# Reading the interface between a minibinder and a bacterial lipocalin

The starting design was a 73-residue, six-stranded minibinder set against a lipocalin family protein from a Kofleriaceae bacterium.

Target sequence: MSRLVRFAVAAALTPLALTAAACGDDPSPLLGVWQVTAHTANPAGCDAEGPAVAEPPFIKFIEGEFFGQEFVERVDCTSATMCDEGGNLFGELYTEDIPNGLRSSIYASSGDSTACVLSGSRADATIVNGVLRIEKRSYASGTLAGVTCEPETAEAMLATLPCVELEVTTGTKVD

Starting design: MKKYRLEIPYPGRRFTFEFEASDDVERPEERKGAPQILSFLIPGFQIYIYKSDDSLYIDIYFPDGSIFTLLIK

Predicted starting complex, target first:
């Protein structure tokens, strides 16, 4: 009886351990080089895509980290093989999972409680049917009084901040 | 050591500050429970970086005395 119990317990634990080890972090499908097929910007708001604007011919998503905080960084490239090395902490750093992609979020405050400007940027990079789409929305308040002038205030209020610019980038994978 | 940069937005002119990060971390200050991990005193600028598990704070004191604070999540 003790031998049969030992075999049954060992078999049950082995599948759970293998499942846990096999569910490690998978590389993002965003990683690698993309040929830019369109880039638009609407600096008058977010209700529609704007006109075509100057674009890098290629972009690359690379893995990065800063003091243990891991991210995927978008960098610009002049060719499929000539890319910025990254490491720009004010760049597009993607950390949040969204459907079909990743999100980069930055929140900012400038000033103090008597004269505060709150701002934020949210970029969603998605792949649908092999097509990369990056929608970057920039948000900014006017000068506010009577608020806690901290970036968390911008995060909490993002839905009520004016959306002042929409940038859209599309691309196709370069193998 | 990895190389990093801050492309600091300053009215009328953009500044880029490049640095290398190492295990040499200053820890006297906190921001909302996030310890300060780096500080820089550049002529006209004071820059403080604080990190917790899921948040990166960057405080920039500009030459005109204004303060700009970022939260990267």
């Amino acid at each position: 009886m003790s031998r049969l119990v030992r075999f049954a317990v060992a078999a049950a634990l082995t599948p759970l351990a293998l499942t846990a080890a096999a569910c490690g972090d998978d590389p993002s499908p965003l990683l690698g080089v993309w040929q830019v097929t369109a880039h638009t910007a609407n600096p008058a708001g977010c209700d529609a895509e704007g006109p075509a604007v100057a674009e890098p011919p290629f972009i690359k998503f690379i893995e990065g980290e800063f003091f243990g905080q891991e991210f995927v960084e978008r960098v610009d490239c002049t060719s499929a093989t000539m890319c910025d090395e990254g490491g720009n902490l004010f760049g597009e750093l993607y950390t949040e999972d969204i459907p079909n992609g990743l999100r980069s979020s930055i929140y900012a405050s400038s000033g103090d409680s008597t004269a505060c400007v709150l701002s934020g940027s949210r970029a969603d990079a998605t792949i649908v049917n092999g097509v990369l789409r990056i929608e970057k929305r920039s948000y900014a308040s006017g000068t506010l009084a009577g608020v806690t002038c901290e970036p968390e205030t911008a995060e909490a209020m993002l839905a009520t901040l004016p959306c002042v610019e929409l940038e859209v980038t599309t691309g196709t994978k370069v193998d | 050591m990895k190389k990093y940069r801050l492309e600091i937005p300053y009215p009328g002119r953009r500044f880029t500050f490049e640095f290398e990060a190492s295990d040499d971390v200053e820890r006297p200050e906190e921001r909302k429970g996030a310890p300060q991990i780096l500080s820089f005193l550049i002529p006209g600028f004071q820059i403080y970086i604080y990190k917790s598990d899921d948040s990166l704070y960057i405080d920039i004191y500009f030459p005109d005395g204004s303060i700009f604070t970022l939260l990267i999540k």

The binder was held along two strand edges. Its first strand made backbone hydrogen bonds with the target loop at Gly87 and Leu89, and its sixth paired with the target strand at Tyr107 and Ser109. Between them, mostly nonpolar side chains met the target's Phe66, Phe67 and Phe90, while lysines at the rim reached target glutamates.

Nothing here was measured: every structure was computed, and every binding outcome was inferred from those models. Each round mutated the parent sequence, meaning the best design up to that point, and was judged against it.

## The two strand edges

In round 1, the predicted effect of Y4W was much stronger binding. The binder's Tyr4 had touched the target's Phe66 and Gly87 and hydrogen-bonded to the backbone of Glu65. Trp4 gave up that bond but lay against Glu65, Phe66, Phe71, Gly87 and Leu89, and the binder's Phe19 and Ile58 now reached Leu89 too. The larger ring probably filled this hydrophobic patch better. Y4W entered the parent sequence.

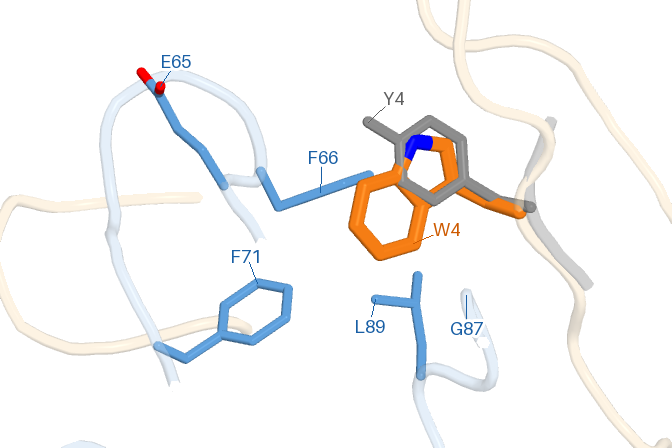
Y4W among target Glu65, Phe66, Phe71, Gly87 and Leu89, with the old side chain gray, the new one orange and target residues blue. The close-ups each come from a single predicted structure, whose polar contacts are dashed; only those that persist from model to model count as bonds in the text.

Introducing L38I/L71K/K73S in round 2 was predicted to lower binding sharply, and the parent stayed. Binder Ile38 still touched target Phe67. Lys71 kept the backbone pairing with target Tyr107 and gained a salt bridge to Glu155, but lost contact with Glu152. Ser73 lost the old lysine's Glu155 salt bridge and Tyr107 contact, and the binder shifted. Moving the charge apparently did not compensate, though no mutation was isolated.

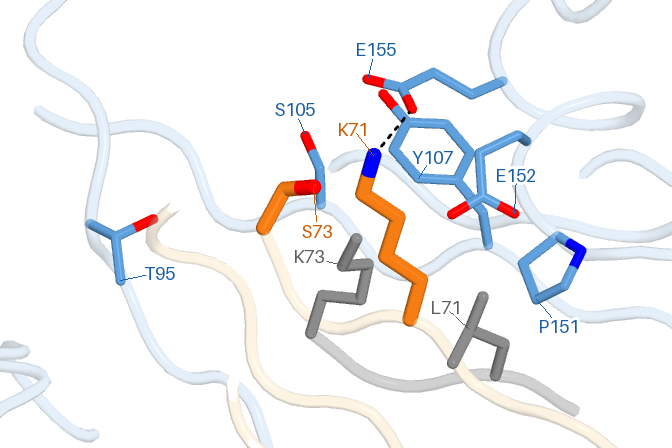
L71K and K73S with target Thr95, Ser105, Tyr107, Pro151, Glu152 and Glu155.

Round 3 tested K3R, and the computed verdict was a greatly impaired binder, which was dropped. Binder Lys3 had only grazed target Gly86 and Gly87, and Arg3 made no lasting contact. Binder Phe19 lost target Leu89, but these small changes did not explain so large an effect.

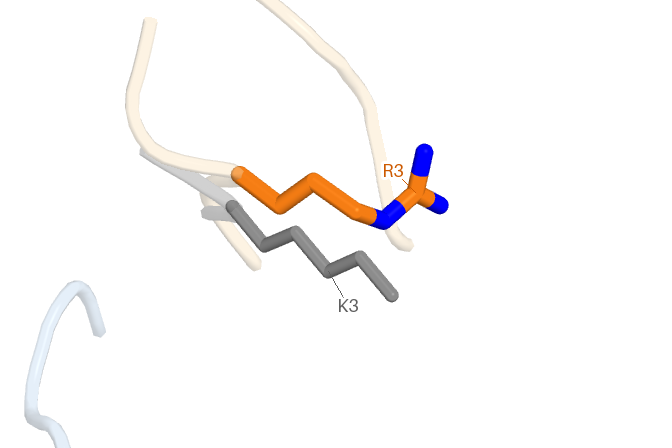
K3R, with no target residue near enough to draw.

## The sixth strand and the target's helix

Due to L71G in round 4, the modelled interaction was severely undermined, and the mutation was discarded. Binder Leu71 had paired its backbone with target Tyr107 while its side chain rested against Tyr107, Pro151 and Glu152. With glycine, the binder could not be placed reliably. Glycine removes the side chain and loosens a strand, so both packing and pairing may have suffered.

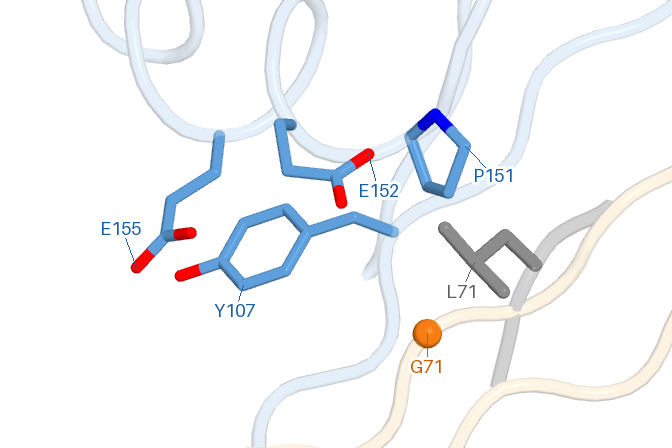
L71G beside target Tyr107, Pro151, Glu152 and Glu155.

The expected effect of I60A/L70E/L71T, in round 5, was far weaker binding, so the parent was kept. Binder Ile60 had brushed target Phe90, Leu70 had touched Phe90 and Ile106, and Leu71 had held Tyr107. The binder now sat differently, with none of the three positions in steady contact. A charge facing nonpolar residues was one plausible cause among several.

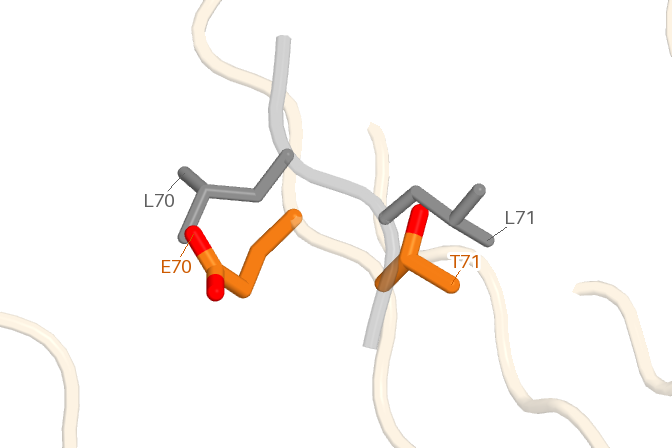
L71T and L70E, with the old binder laid onto the new pose and no target residue near enough to draw.

Introducing K3R/I58V/L71I in round 6 was expected to reduce binding greatly, and the variant was set aside. No dependable complex emerged to show whether binder position 58 still met target Leu89 and Phe90, or position 71 still met Tyr107. Because K3R had been unfavorable alone, the loss could not be pinned on either of the other mutations.

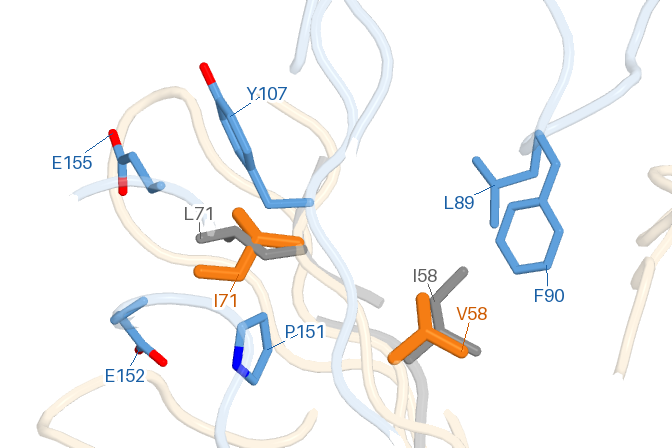
L71I and I58V with target Leu89, Phe90, Tyr107, Pro151, Glu152 and Glu155.

For F19L/Y57H/L71A in round 7, the predicted verdict was a much poorer binder with an uncertain placement, and the parent stood. Binder Phe19 had touched target Phe66 and Leu89, Tyr57 had hydrogen-bonded to Glu152, and Leu71 had reached Pro151. All three side chains became smaller, which probably thinned both sides of the interface.

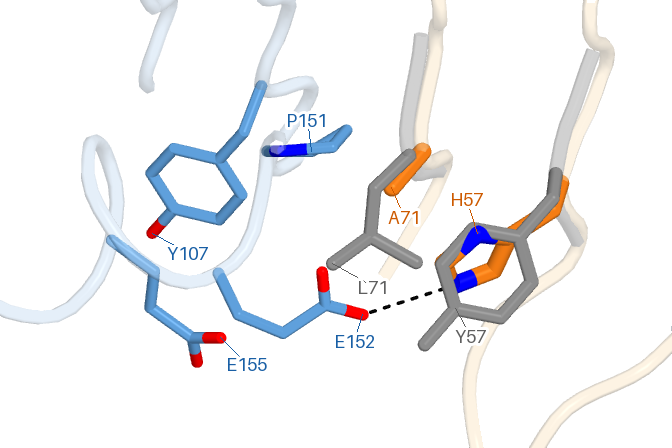
L71A and Y57H near target Tyr107, Pro151, Glu152 and Glu155.

## The first strand and the target's acidic loop

Due to R5P/Y57F/L71F, the predicted interaction in round 8 was badly undermined, and nothing was carried forward. Binder Arg5 had made a salt bridge to target Asp84 and backbone hydrogen bonds with Gly87 and Leu89. Proline has neither the charge nor a backbone NH, and Phe57 lacked the hydroxyl for target Glu152. With Leu71 also replaced and no trustworthy pose, the causes could not be separated.

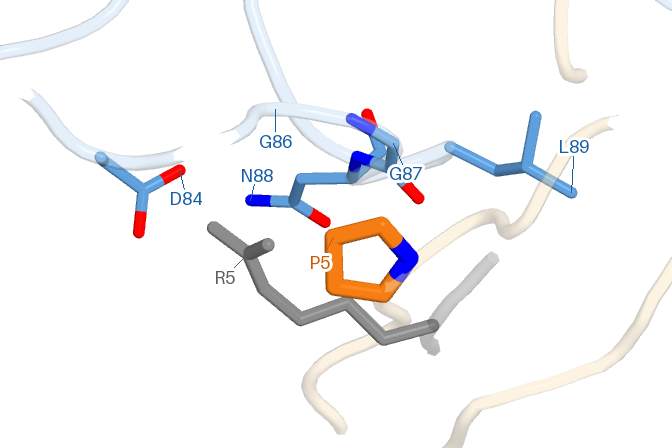
R5P laid onto the parent's pose, with target Asp84 and Gly86 through Leu89.

In round 9, the computed effect of R5F/S22G/D24H was a steep fall in binding, and the parent remained. Binder Phe5 kept the backbone pairing but lost the salt bridge to target Asp84 and the hydrogen bond to Gly86. Binder positions 22 and 24 let go of target Phe67, as did Ala21 and Ile37. Either set of losses could have mattered.

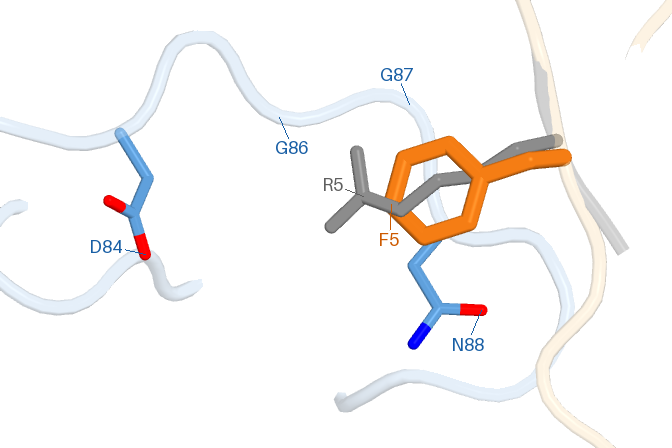
R5F with target Asp84, Gly86, Gly87 and Asn88.

## The nonpolar face and its margins

Introducing I72F in round 10 was predicted to lower binding markedly, so it was not kept. Binder Ile72 had touched target Ile106, whereas Phe72 met Gln69, Leu93 and Thr95 instead. The ring may have been too bulky for the place beside Ile106, and its new neighbors apparently offered no adequate substitute.

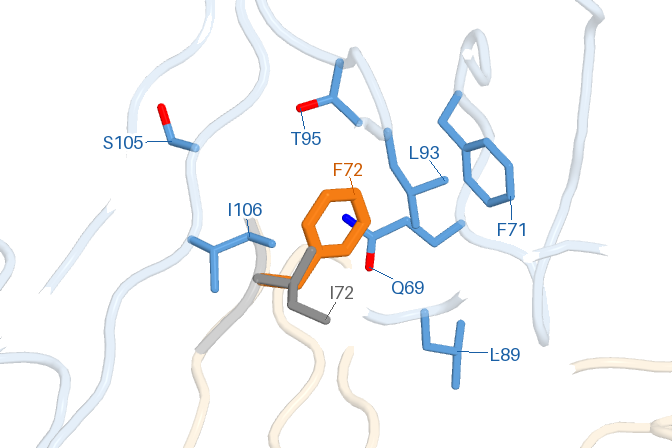
I72F among target Gln69, Leu93, Thr95 and Ile106.

Round 11 brought L70D, with a computed verdict of a severely impaired binder that was also left behind. Binder Leu70 had lain against target Phe90 and Ile106, and with aspartate no convincing pose was found. Burying a carboxylate without a partner is costly, which would also fit the glutamate of round 5.

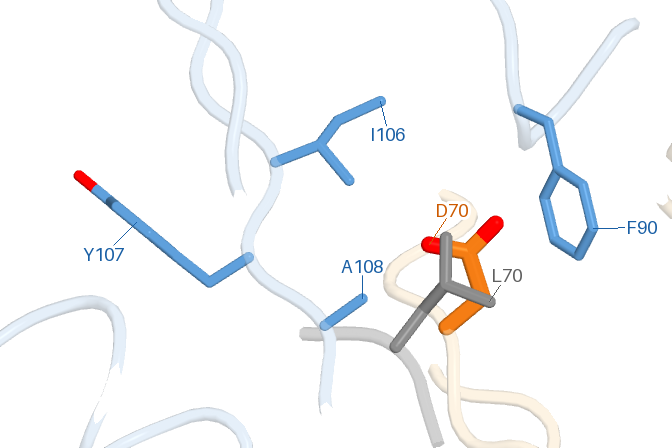
L70D laid onto the parent's pose, with target Phe90, Ile106, Tyr107 and Ala108.

Due to K3V/R5T/L71E in round 12, the modelled interaction was greatly weakened, leaving the parent in place. The pose was unreliable, so any explanation rested on the old contacts. Binder Lys3 had been marginal, but Thr5 could not replace arginine's salt bridge to target Asp84, and Glu71 would have put an acid beside target Glu152.

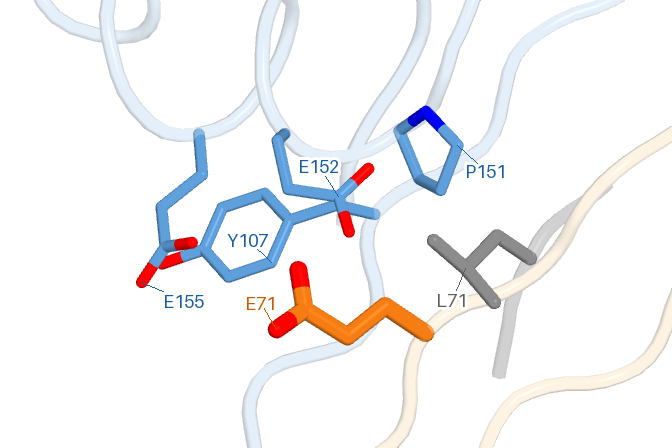
L71E near target Tyr107, Pro151, Glu152 and Glu155.

The predicted effect of L38I/D54M/I60W in round 13 was much weaker binding, and the parent was retained. Binder Leu38 had touched target Phe67, while Asp54 and Ile60 had only skimmed Gln69 and Phe90. The variant had no well-defined placement. Tryptophan may have crowded the interface, but the contacts could not settle this.

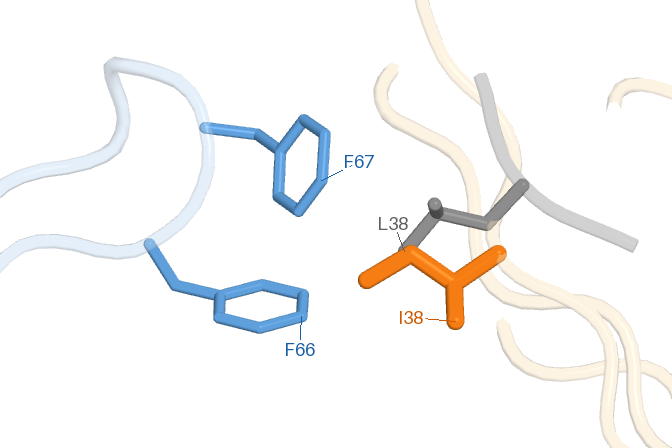
L38I beside target Phe66 and Phe67.

Introducing K32I/L38A/F68Y in round 14 was expected to cut binding heavily, and it too was dropped. Binder Lys32 had formed a salt bridge with target Glu150, Leu38 had met Phe67, and Phe68 had met Ala108. The mutations removed a charge, shortened a nonpolar side chain and added a hydroxyl. Without a credible pose, none could be singled out.

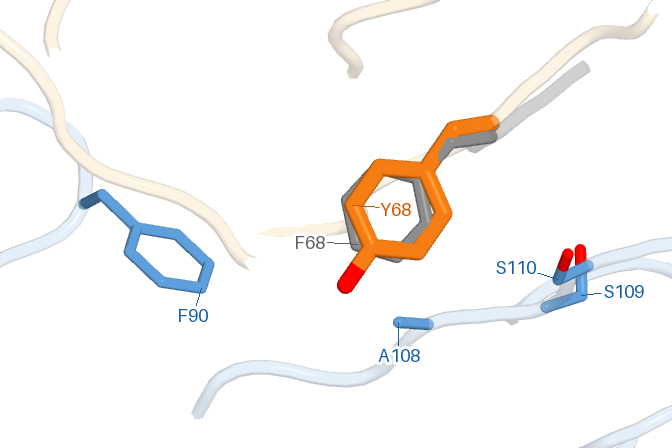
F68Y with target Phe90, Ala108, Ser109 and Ser110.

## Around the target's phenylalanines

For I37V/L70V/K73R in round 15, the predicted verdict was an improved binder, and it became the parent sequence. Binder Val37 still touched target Phe67, and Val70 still met Phe90 and Ile106. Arg73 kept the Glu155 salt bridge and the backbone bond to Thr95, but lost Ser105 and Tyr107. Each position retained its chemical character, yet the contacts did not explain the gain or show which mutation supplied it.

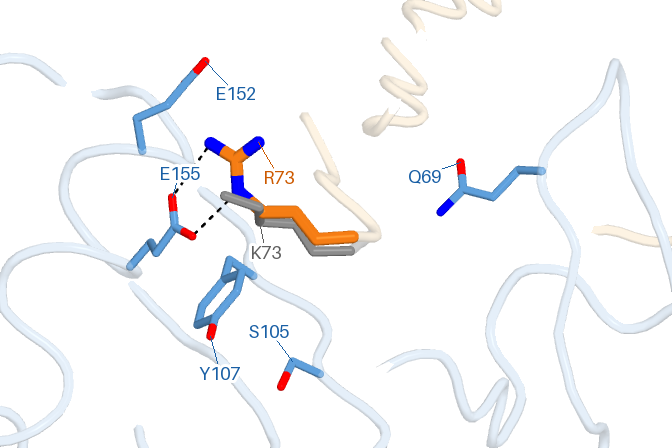
K73R with target Gln69, Ser105, Tyr107, Glu152 and Glu155.

Under L6V/D23K/I58V in round 16, the modelled interaction was essentially undisturbed, and the parent was not replaced. Binder Val6 kept target Leu89 and Phe90, Val58 kept only Phe90, and position 23 still just brushed Phe67. Binder Phe19 also lost target Leu89, while Lys2 gained a salt bridge to target Glu73. Small losses and gains may have cancelled.

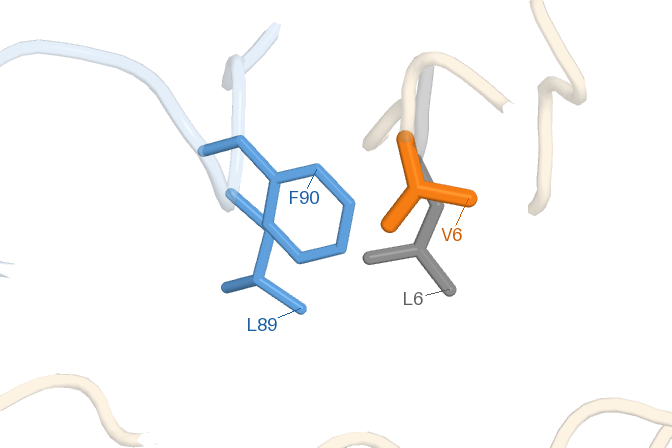
L6V against target Leu89 and Phe90.

In round 17, the predicted effect of L38N/F40I/L56I was weaker binding, so the parent was kept. Binder Asn38 lost the leucine's contact with target Phe67, and position 40 had no steady contact before or after. Ile56 kept target Phe66 and added Gln69. Losing nonpolar cover on Phe67 was a plausible cause, though it was not tested alone.

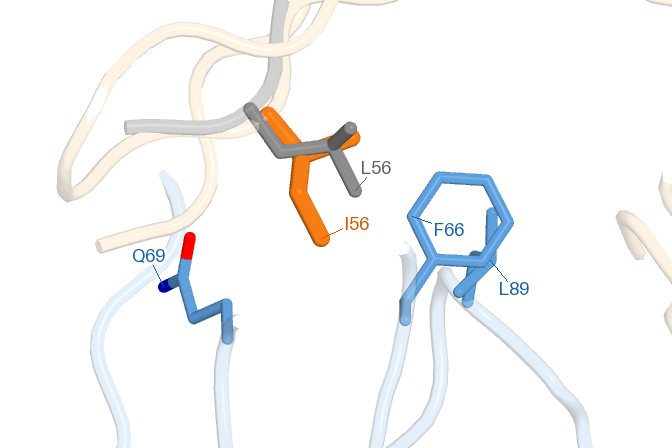
L56I with target Phe66, Gln69 and Leu89.

## What the target asks of a binder

The best design, from round 15, carried Y4W/I37V/L70V/K73R. It had a confidently modelled interface and was predicted to bind far better than the start.

Final design: MKKWRLEIPYPGRRFTFEFEASDDVERPEERKGAPQVLSFLIPGFQIYIYKSDDSLYIDIYFPDGSIFTVLIR

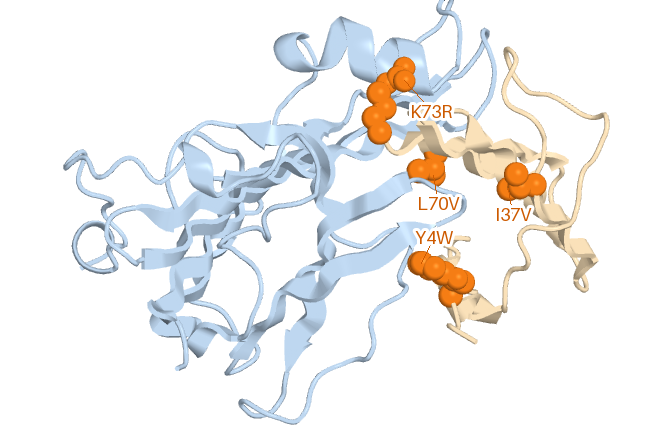
The final complex, with the target pale blue, the binder pale orange and side chains that differ from the start as orange spheres.

The predictions favored two backbone-paired strand edges enclosing a nonpolar face. On the first strand, they favored tryptophan at binder position 4, against target Phe66, Phe71 and Leu89, and arginine at 5, facing Asp84. On the sixth, they favored valine or leucine at 70 and isoleucine at 72, both beside target Ile106, and leucine at 71, against Tyr107 and Pro151. Every variant replacing Leu71 fared far worse, although only glycine was tried alone.

Around these, the favored designs kept binder Phe19 and aliphatic residues at 6, 37, 38 and 58 against the target's phenylalanines. They met its glutamates with Lys32, Tyr57 and a basic residue at 73. The predictions argued against acids at 70, glycine at 71, phenylalanine at 72 and, for reasons the contacts left unexplained, arginine at 3.